The target is a bacteriophage protein.

Target sequence: MATFNKFQAFVEALAEKQHNLQSDTLRVMLSNTAPAATNAVKADITEIAAGNGYVAGGPQATVSSSAQTSGTYKLVLADTVITASGGSIGPVRYAVLYNATSGGLIGFWDYGSAITLNTGETLTVDFDDAAGVLTLA

Starting minibinder sequence: GEYIADYIVKQDDPDKSPVKLLSESSKDKPEVEIRQEGNISYIRIISKSKEPFKATFLLEKTPGFTRTLTLNVVFNN

Co-folded model of the target and the binder:
């Protein structure tokens, strides 16, 4: 499972009603600049250039499940897919999940190296459905 | 009778996963040979039919990220 790195401000924002993880619009944007744990809002992230199949702000992350079981909340997102067409996308190293309704950051994934998607290539950002993107116990 | 198409693909980090065929749409079940030299893989597709088809290859996989390539395979002779 990829390491999901929560932003420090996320936990306070969640507790203070700045996130409705079920119904707010969540998005995954791509970056080649390492996010800092102290980043708090979308504008703190250096997004990659739009074009060639990547739209500024990134694709919407669709909620598959937002529910508790025995007092443990789990958020499950559907795959987020980016396909390069008409040119290249990247370089990219980080995928950043954020709340586009509130502007608040949630967390990020580090691919571990910079990649460039050439035309016809697809990058899928996914989490294990069983573990979920994040939990609250 | 065989038709050959050759492709070159590059991985950013070949240590994470080898290039491999995930699926293809051909009715004639083509033979696929992959030879890897560092970050570069040479893909040879051998088919009994000249009909084009799509082939999808895994290029890189890590926890949370999957990179694939879909080729429109065509044979020029």
């Amino acid at each position: 499972m990829a390491t999901f790195n929560k932003f420090q401000a996320f936990v306070e924002a969640l507790a203070e009603k700045q996130h409705n993880l079920q119904s707010d619009t969540l998005r995954v944007m791509l970056s080649n600049t390492a996010p800092a744990a102290t980043n708090a809002v979308k504008a703190d992230i250096t997004e990659i250039a739009a074009g060639n199949g990547y739209v500024a702000g990134g694709p919407q992350a669709t909620v598959s499940s937002s529910a508790q079981t025995s007092g443990t909340y789990k958020l499950v997102l559907a795959d987020t897919v980016i396909t390069a067409s008409g040119g290249s996308i990247g370089p990219v190293r980080y995928a950043v999940l954020y709340n586009a309704t509130s502007g608040g950051l949630i967390g990020f994934w580090d691919y571990g190296s910079a990649i460039t998607l050439n035309t016809g290539e697809t990058l899928t950002v996914d989490f294990d459905d069983a573990a979920g993107v994040l939990t609250l116990a | 009778g065989e038709y050959i198409a050759d492709y070159i693909v590059k991985q950013d980090d070949p240590d994470k996963s080898p290039v491999k065929l995930l699926s293809e749409s051909s009715k004639d079940k083509p033979e696929v040979e992959i030879r890897q030299e560092g970050n570069i893989s040479y893909i040879r597709i051998i088919s009994k039919s000249k009909e084009p088809f799509k082939a999808t290859f895994l290029l890189e996989k890590t926890p949370g990220f999957t990179r694939t390539l879909t080729l429109n395979v065509v044979f020029n002779n």

All structures here are computed, and every verdict on binding comes from a prediction about the interface, not a measurement.

Problem. The starting binder is the first template. How does it fare with proline in place of Asp13, valine in place of Leu59 and tyrosine in place of Phe65?

Solution. The modelled interaction gets weaker, with no reliable placement on the target. In the template, loop residue Asp13 grazes target Ser113, while strand residues Leu59 and Phe65 rest against target Glu121 and against target Tyr111, Leu123 and Val125, respectively. No single mutation can be blamed.

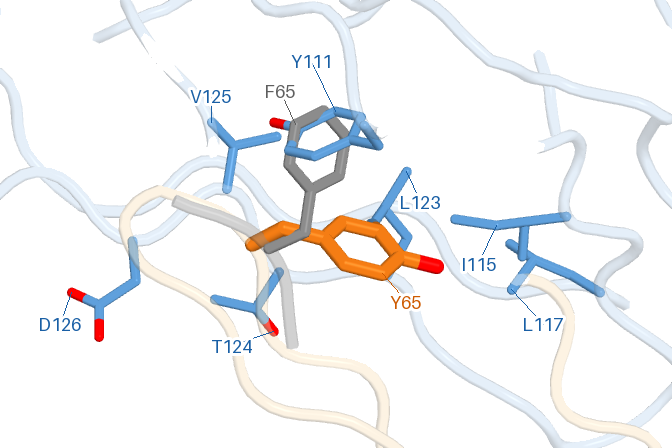
Tyrosine (orange) in place of binder Phe65 (gray), with target residues including Tyr111, Leu123 and Val125 in blue. The close-ups each come from a single predicted structure, whose polar contacts are dashed; the text goes by what most predictions agree on, which may be fewer bonds.

Problem. What about glutamine in place of Asp12 and glycine in place of Leu69?

Solution. The pair is predicted to weaken binding and leaves the pose uncertain. Asp12, in a loop, had hydrogen-bonded to the backbone of target Thr116, and Leu69 had covered target Gly120 and Glu121. Glycine offers no such cover and may loosen the binder's pairing strand.

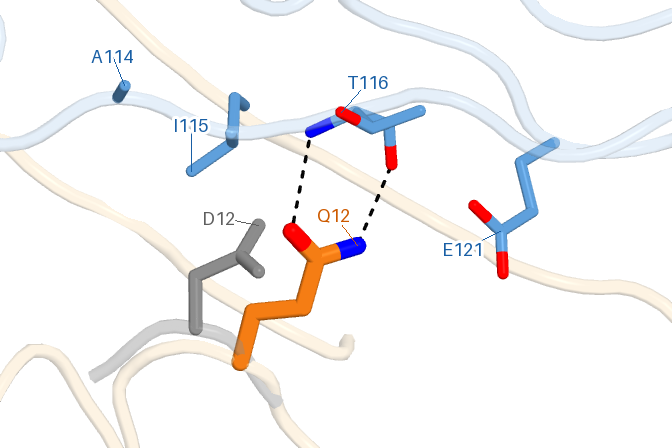
Glutamine in place of Asp12, near target Ile115 and Thr116.

Problem. What follows from leucine in place of Glu24 and histidine in place of Gly64?

Solution. The modelled interaction gets much stronger, and this variant becomes the template. Loop residue Gly64 offered only backbone hydrogen bonding to target Asp126. Histidine keeps that, adds a bond to the same residue's backbone, and lies against target Ala2 and Trp109. Position 24 makes no lasting contact either way, so filling the space by Trp109 is the likelier cause.

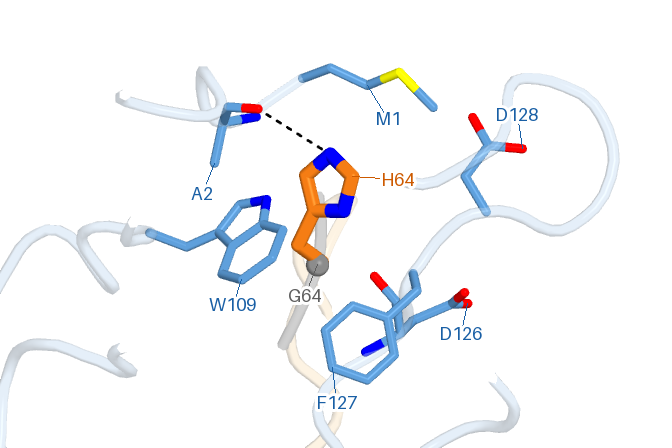
Histidine in place of Gly64, near target Ala2, Trp109 and Asp126.

Problem. How does the template respond to tyrosine in place of Lys16, methionine in place of Glu60 and leucine in place of Arg67?

Solution. Predicted binding is far weaker, with no dependable pose. Lys16 had no stable contact, but Glu60 hydrogen-bonded to target Tyr111. Arg67, on the pairing strand, lay along target Ile115 and Leu117, bonded to the Thr116 backbone and formed a salt bridge with Glu121. Nonpolar replacements cannot supply those polar links.

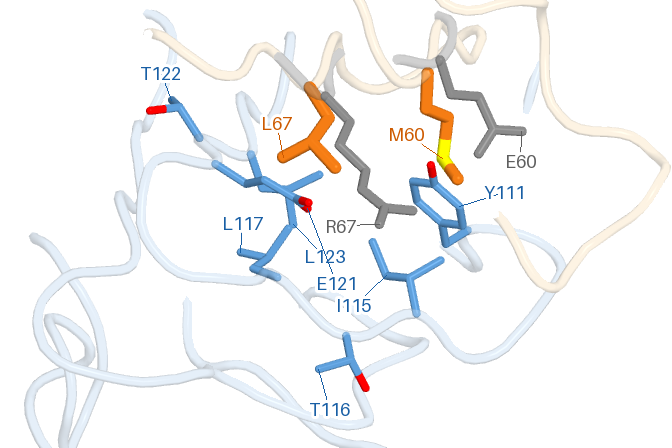
Leucine in place of Arg67 and methionine in place of Glu60, overlaid on the earlier pose near target Tyr111, Thr116 and Glu121.

Problem. What comes of asparagine in place of Asp13, aspartate in place of Pro18 and isoleucine in place of His64?

Solution. These mutations are predicted to strengthen binding, and all pass into the template. Ile64 gives up histidine's extra hydrogen bond but keeps the backbone pairing, and reaches target Val125 and Phe127 as well as Ala2 and Trp109. A branched hydrocarbon plausibly suits this nonpolar patch. Binder Lys61 also gains a salt bridge to target Asp126, while loop positions 13 and 18 make no steady contact.

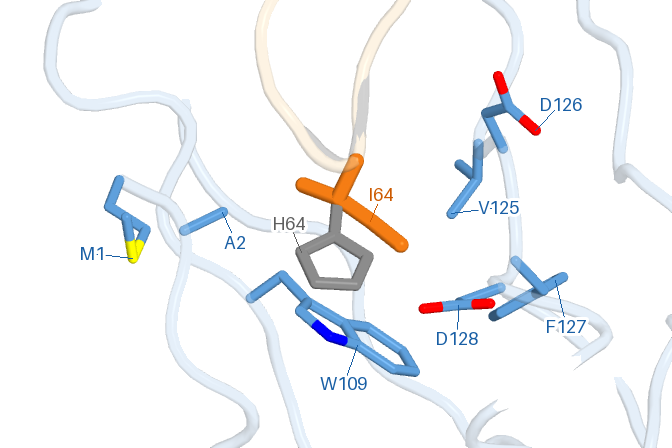
Isoleucine in place of His64, among target Trp109, Val125 and Phe127.

Problem. What is the effect of methionine in place of Glu60 and arginine in place of Lys61, neighbours on one strand?

Solution. The modelled interaction gets weaker. Methionine still touches target Tyr111 but drops the hydrogen bond, and arginine, despite its charge, does not keep the salt bridge to target Asp126. These losses seem to outweigh a new contact between binder Phe65 and target Ala2.

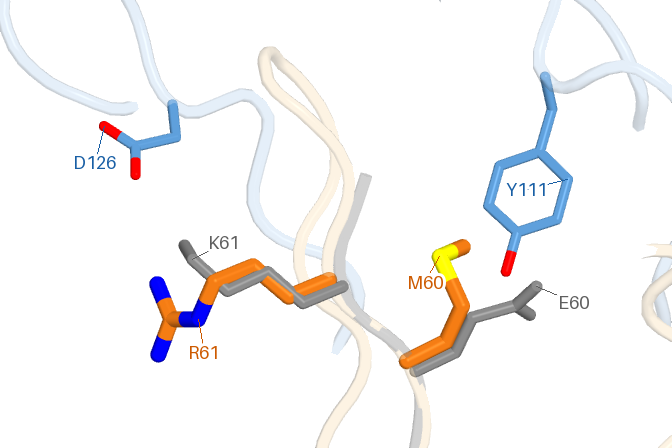
Methionine in place of Glu60 and arginine in place of Lys61, with target Tyr111 and Asp126.

Problem. Consider leucine in place of Pro63, isoleucine in place of Arg67 and phenylalanine in place of Leu69. What happens?

Solution. Predicted binding weakens sharply, and no trustworthy pose emerges. Loop residue Pro63 had rested on target Met1, and Leu69 on target Gly120 and Glu121. Removing Arg67's links to target Thr116 and Glu121 is again a plausible cause, though not an isolated one.

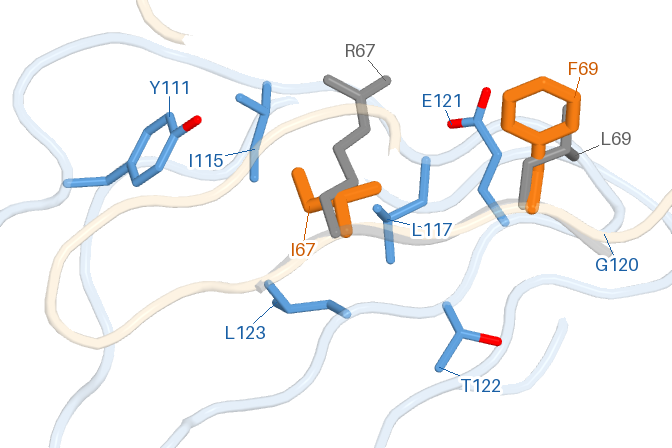
Isoleucine in place of Arg67 and phenylalanine in place of Leu69, near target Leu117, Gly120 and Glu121.

Problem. What does arginine in place of Lys61 do alongside tyrosine in place of Thr68?

Solution. The modelled interaction gets much weaker. The salt bridge to target Asp126 disappears again. Tyr68 keeps the strand's backbone pairing with target Thr122, but its ring adds no contact. These changes do not fully explain so large a drop.

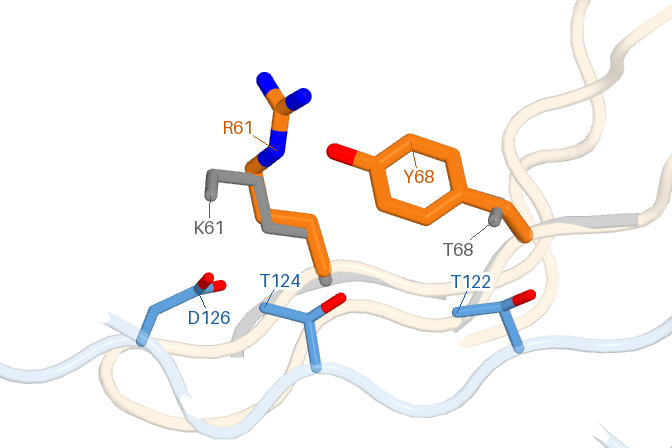
Tyrosine in place of Thr68 and arginine in place of Lys61, with target Thr122, Thr124 and Asp126.

Problem. How does a variant fare with leucine in place of Asp12, leucine in place of Thr66 and asparagine in place of Thr68?

Solution. It is predicted to bind more weakly. Backbone pairing with target Thr124 and Thr122 survives, but position 12 leaves target Ile115, and binder Arg67 loses its bond to target Thr116. Leu66 now leans on target Asp126, perhaps displacing binder Lys61, whose salt bridge vanishes.

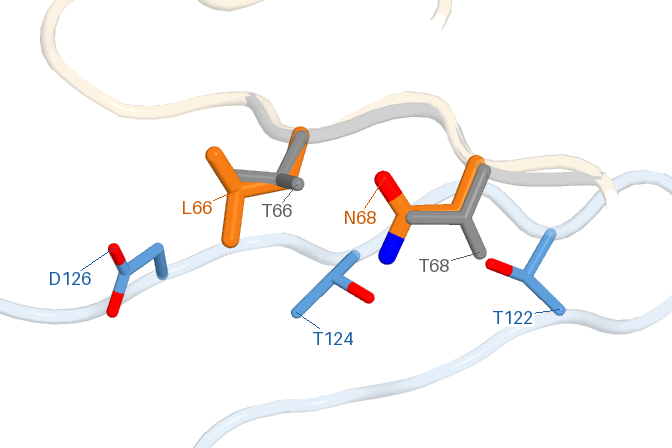
Leucine in place of Thr66 and asparagine in place of Thr68, opposite target Thr122, Thr124 and Asp126.

Problem. What results from leucine in place of Ile64 and glutamine in place of Arg67?

Solution. A much weaker modelled interaction results. Leu64 keeps target Trp109 and Val125 but misses Ala2 and Phe127, suggesting that shape matters as well as greasiness. Gln67 retains its hold on target Thr116 and Leu117, but meets Glu121 with a neutral hydrogen bond instead of a salt bridge. Binder Phe65 also leaves target Trp109, while Thr62 picks up target Tyr111.

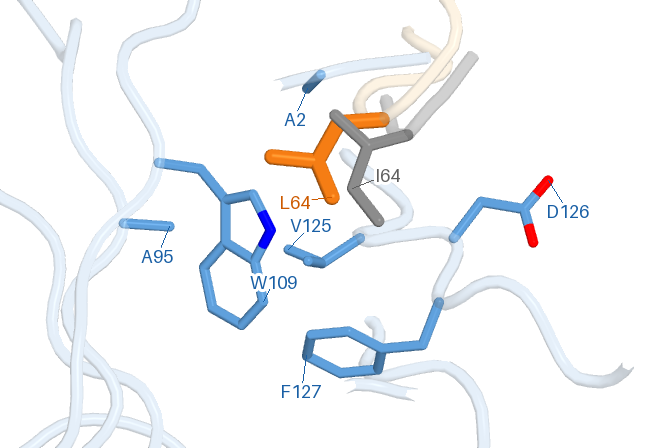
Leucine in place of Ile64, near target Ala2, Trp109, Val125 and Phe127.

Problem. What about glutamine in place of Glu60, lysine in place of Pro63 and threonine in place of Ile64?

Solution. Together they are predicted to weaken binding greatly, leaving the placement unresolved. The original side chains met target Tyr111, Met1 and the Trp109 patch, respectively. Threonine branches like isoleucine but is smaller and polar, so it may fill that patch poorly.

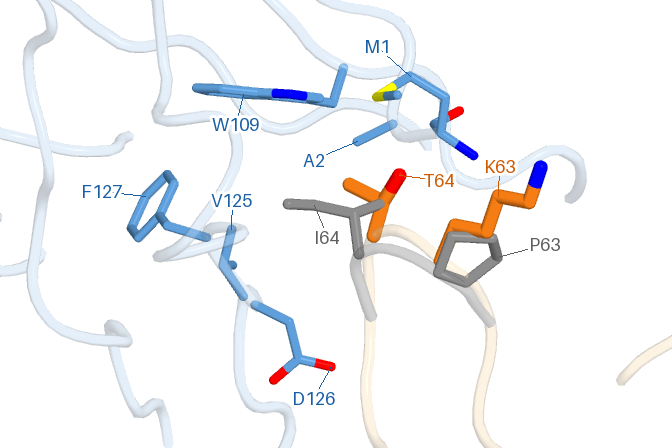
Threonine in place of Ile64 and lysine in place of Pro63, near target Met1, Trp109 and Phe127.

Problem. What happens with arginine in place of Ile64, tyrosine in place of Thr68 and histidine in place of Thr70?

Solution. The modelled interaction weakens. Backbone pairing holds throughout, and His70 adds packing and a hydrogen bond with target Thr122. However, charged Arg64 touches only Trp109 of the target's nonpolar patch, probably a poor exchange. Binder Lys61 also loses its salt bridge, and Leu69 its contact with target Gly120.

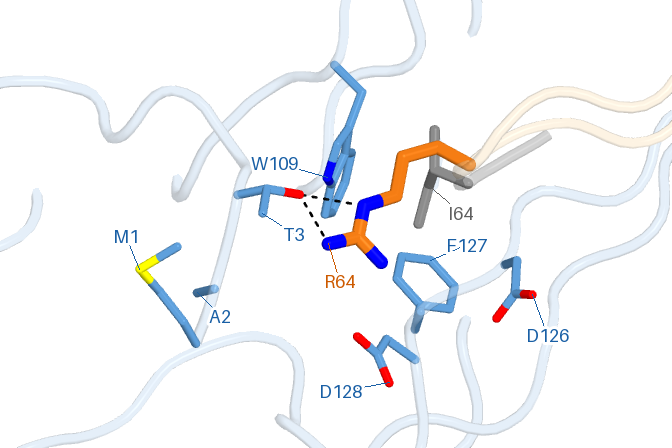
Arginine in place of Ile64, near target Ala2, Trp109 and Phe127.

Problem. How do tyrosine in place of Asp12, methionine in place of Glu60 and isoleucine in place of Thr70 affect the template?

Solution. Predicted binding becomes far weaker. Where Asp12 sat against target Ile115, tyrosine merely brushes that loop. Met60 cannot keep the bond to target Tyr111, and Ile70 loses the backbone pairing with target Gly120, which may fray the end of the strand.

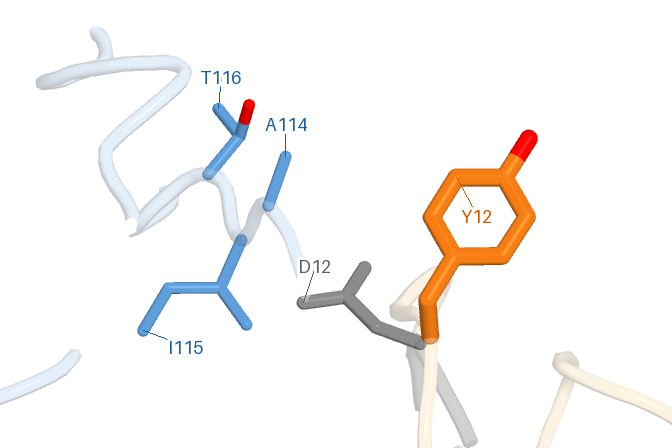
Tyrosine in place of Asp12, beside target Ala114, Ile115 and Thr116.

Problem. What follows from leucine in place of Lys16 and arginine in place of Gln36?

Solution. The modelled interaction gets stronger, making this the new template. The contacts offer little explanation. Loop residue Leu16 only skims target Tyr111, and strand position 36 has no steady contact before or after. Binder Glu60 even stops packing against that tyrosine, though its hydrogen bond remains.

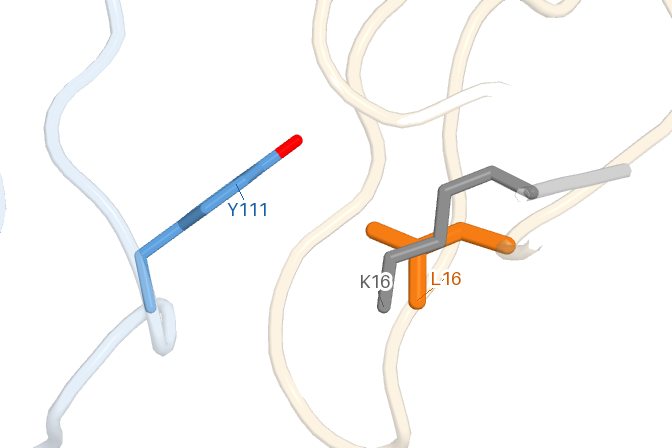
Leucine in place of Lys16, with target Tyr111.

Problem. What is the effect of tyrosine in place of Thr62 and glutamine in place of Thr70?

Solution. The pair is predicted to weaken binding substantially. Loop residue Thr62 hardly reached target Tyr111, whereas the new ring presses against it and Ile115. Binder Glu60 loses its bond to Tyr111, possibly through crowding, and Gln70 still pairs with target Gly120. Added contact evidently need not mean a better fit.

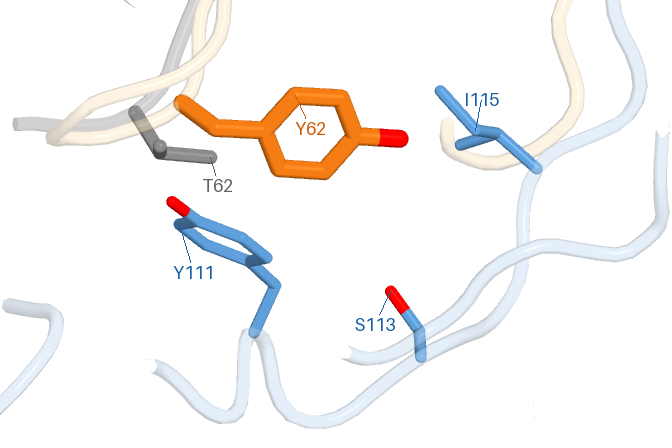
Tyrosine in place of Thr62, near target Tyr111, Ser113 and Ile115.

Problem. What comes of asparagine in place of Ile64, valine in place of Phe65 and asparagine in place of Arg67?

Solution. The modelled interaction gets far weaker, and the binder shifts. Position 64 pairs with target Thr124 instead of Asp126. Val65 moves toward target Ile115 and Leu117, abandoning Phe65's contacts with Ala95, Trp109, Tyr111 and Val125. Asn67 touches target Gly120 and Glu121 without a salt bridge. The original side chains probably help hold the strand in register.

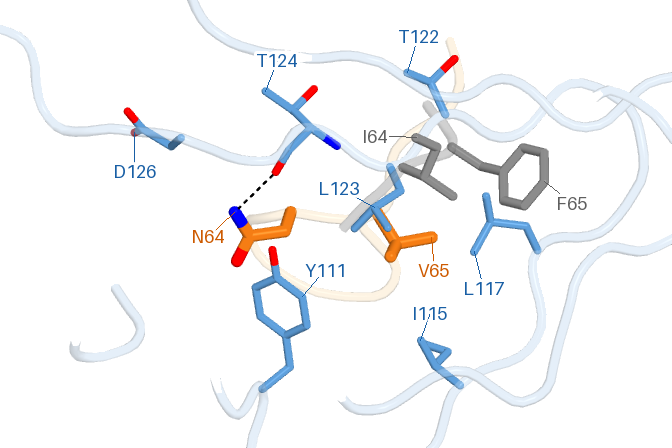
Valine in place of Phe65 and asparagine in place of Ile64, with the old binder overlaid on the new pose near target Tyr111, Leu123 and Thr124.

Problem. How does the template take leucine in place of Asp12 and tyrosine in place of Leu69?

Solution. Predicted binding falls steeply. Leu12 settles against target Thr116, and Tyr69 covers target Gly120 and Glu121 as leucine did. Binder Arg67 gains contact with target Leu123 but loses its bond to Thr116, while Glu60 packs against target Tyr111 again. The lost bond may contribute, but the size of the fall is unexplained.

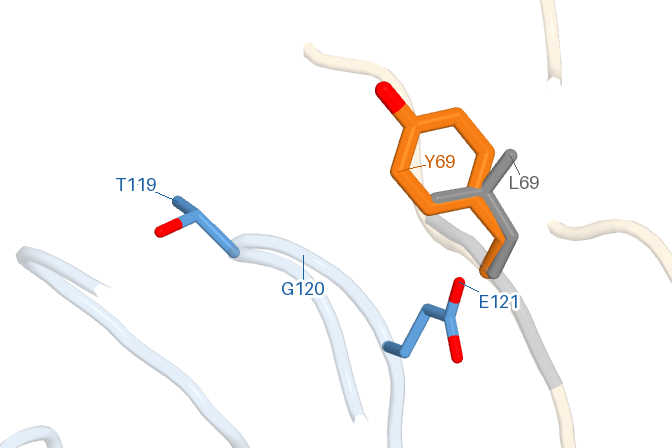
Tyrosine in place of Leu69, by target Thr119, Gly120 and Glu121.

Problem. What happens with isoleucine in place of Leu16 and tyrosine in place of Phe65?

Solution. The modelled interaction is essentially unchanged, so the template stays. Ile16 has no lasting contact. Tyr65 keeps target Tyr111 and Leu123 but trades Ala95, Trp109 and Val125 for Ile115. Binder Thr66 gains hydrogen bonds to target Asp126, and Ile64 reaches target Tyr111. These gains may offset the loss of Glu60's hydrogen bond and Pro63's contacts with target Met1 and Ala2.

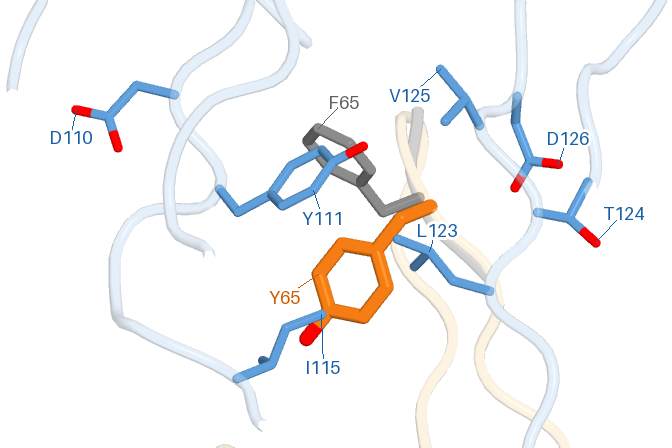
Tyrosine in place of Phe65, near target Tyr111, Ile115, Leu123 and Val125.

The best design carries Asn13, Leu16, Asp18, Leu24, Arg36 and Ile64. It is predicted to bind far more strongly than the starting binder, through a confidently modelled interface in which Asn13 now hydrogen-bonds to target Ser113.

Final sequence: GEYIADYIVKQDNPDLSDVKLLSLSSKDKPEVEIRREGNISYIRIISKSKEPFKATFLLEKTPIFTRTLTLNVVFNN

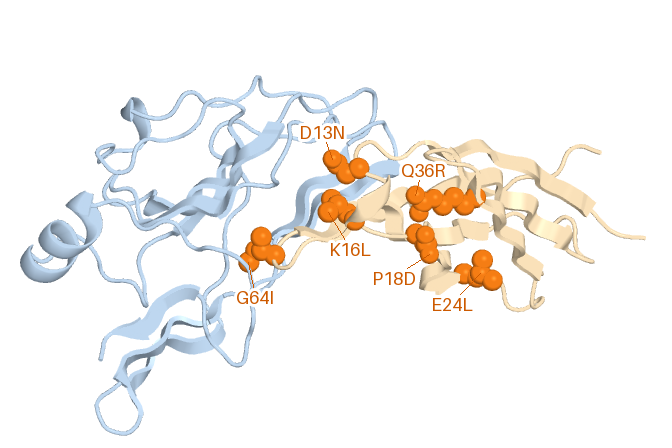
The final complex, with the target pale blue, the binder pale orange and side chains that differ from the start as orange spheres.

The predictions favor a binder that extends the target's sheet, with the backbones of positions 64, 66, 68 and 70 pairing with target Asp126, Thr124, Thr122 and Gly120. They favor isoleucine at 64 for the nonpolar patch around target Trp109 and Phe127, and an aromatic ring at 65 against target Tyr111 and Leu123. Arginine at 67 supplies both packing and a salt bridge to target Glu121. Around this core they favor Glu60 by target Tyr111, Lys61 by target Asp126, Pro63 by target Met1, and Leu69 over target Gly120 and Glu121.

Mutations always came in groups, so the cautions for individual positions are inferences. The predictions argue against removing the charge at 67, replacing Asp12 or the threonines at 66, 68 and 70, adding bulk at 62, or swapping Ile64 for a polar residue. Even conservative exchanges, such as leucine in place of Ile64 or arginine in place of Lys61, appear only in variants predicted to bind more weakly.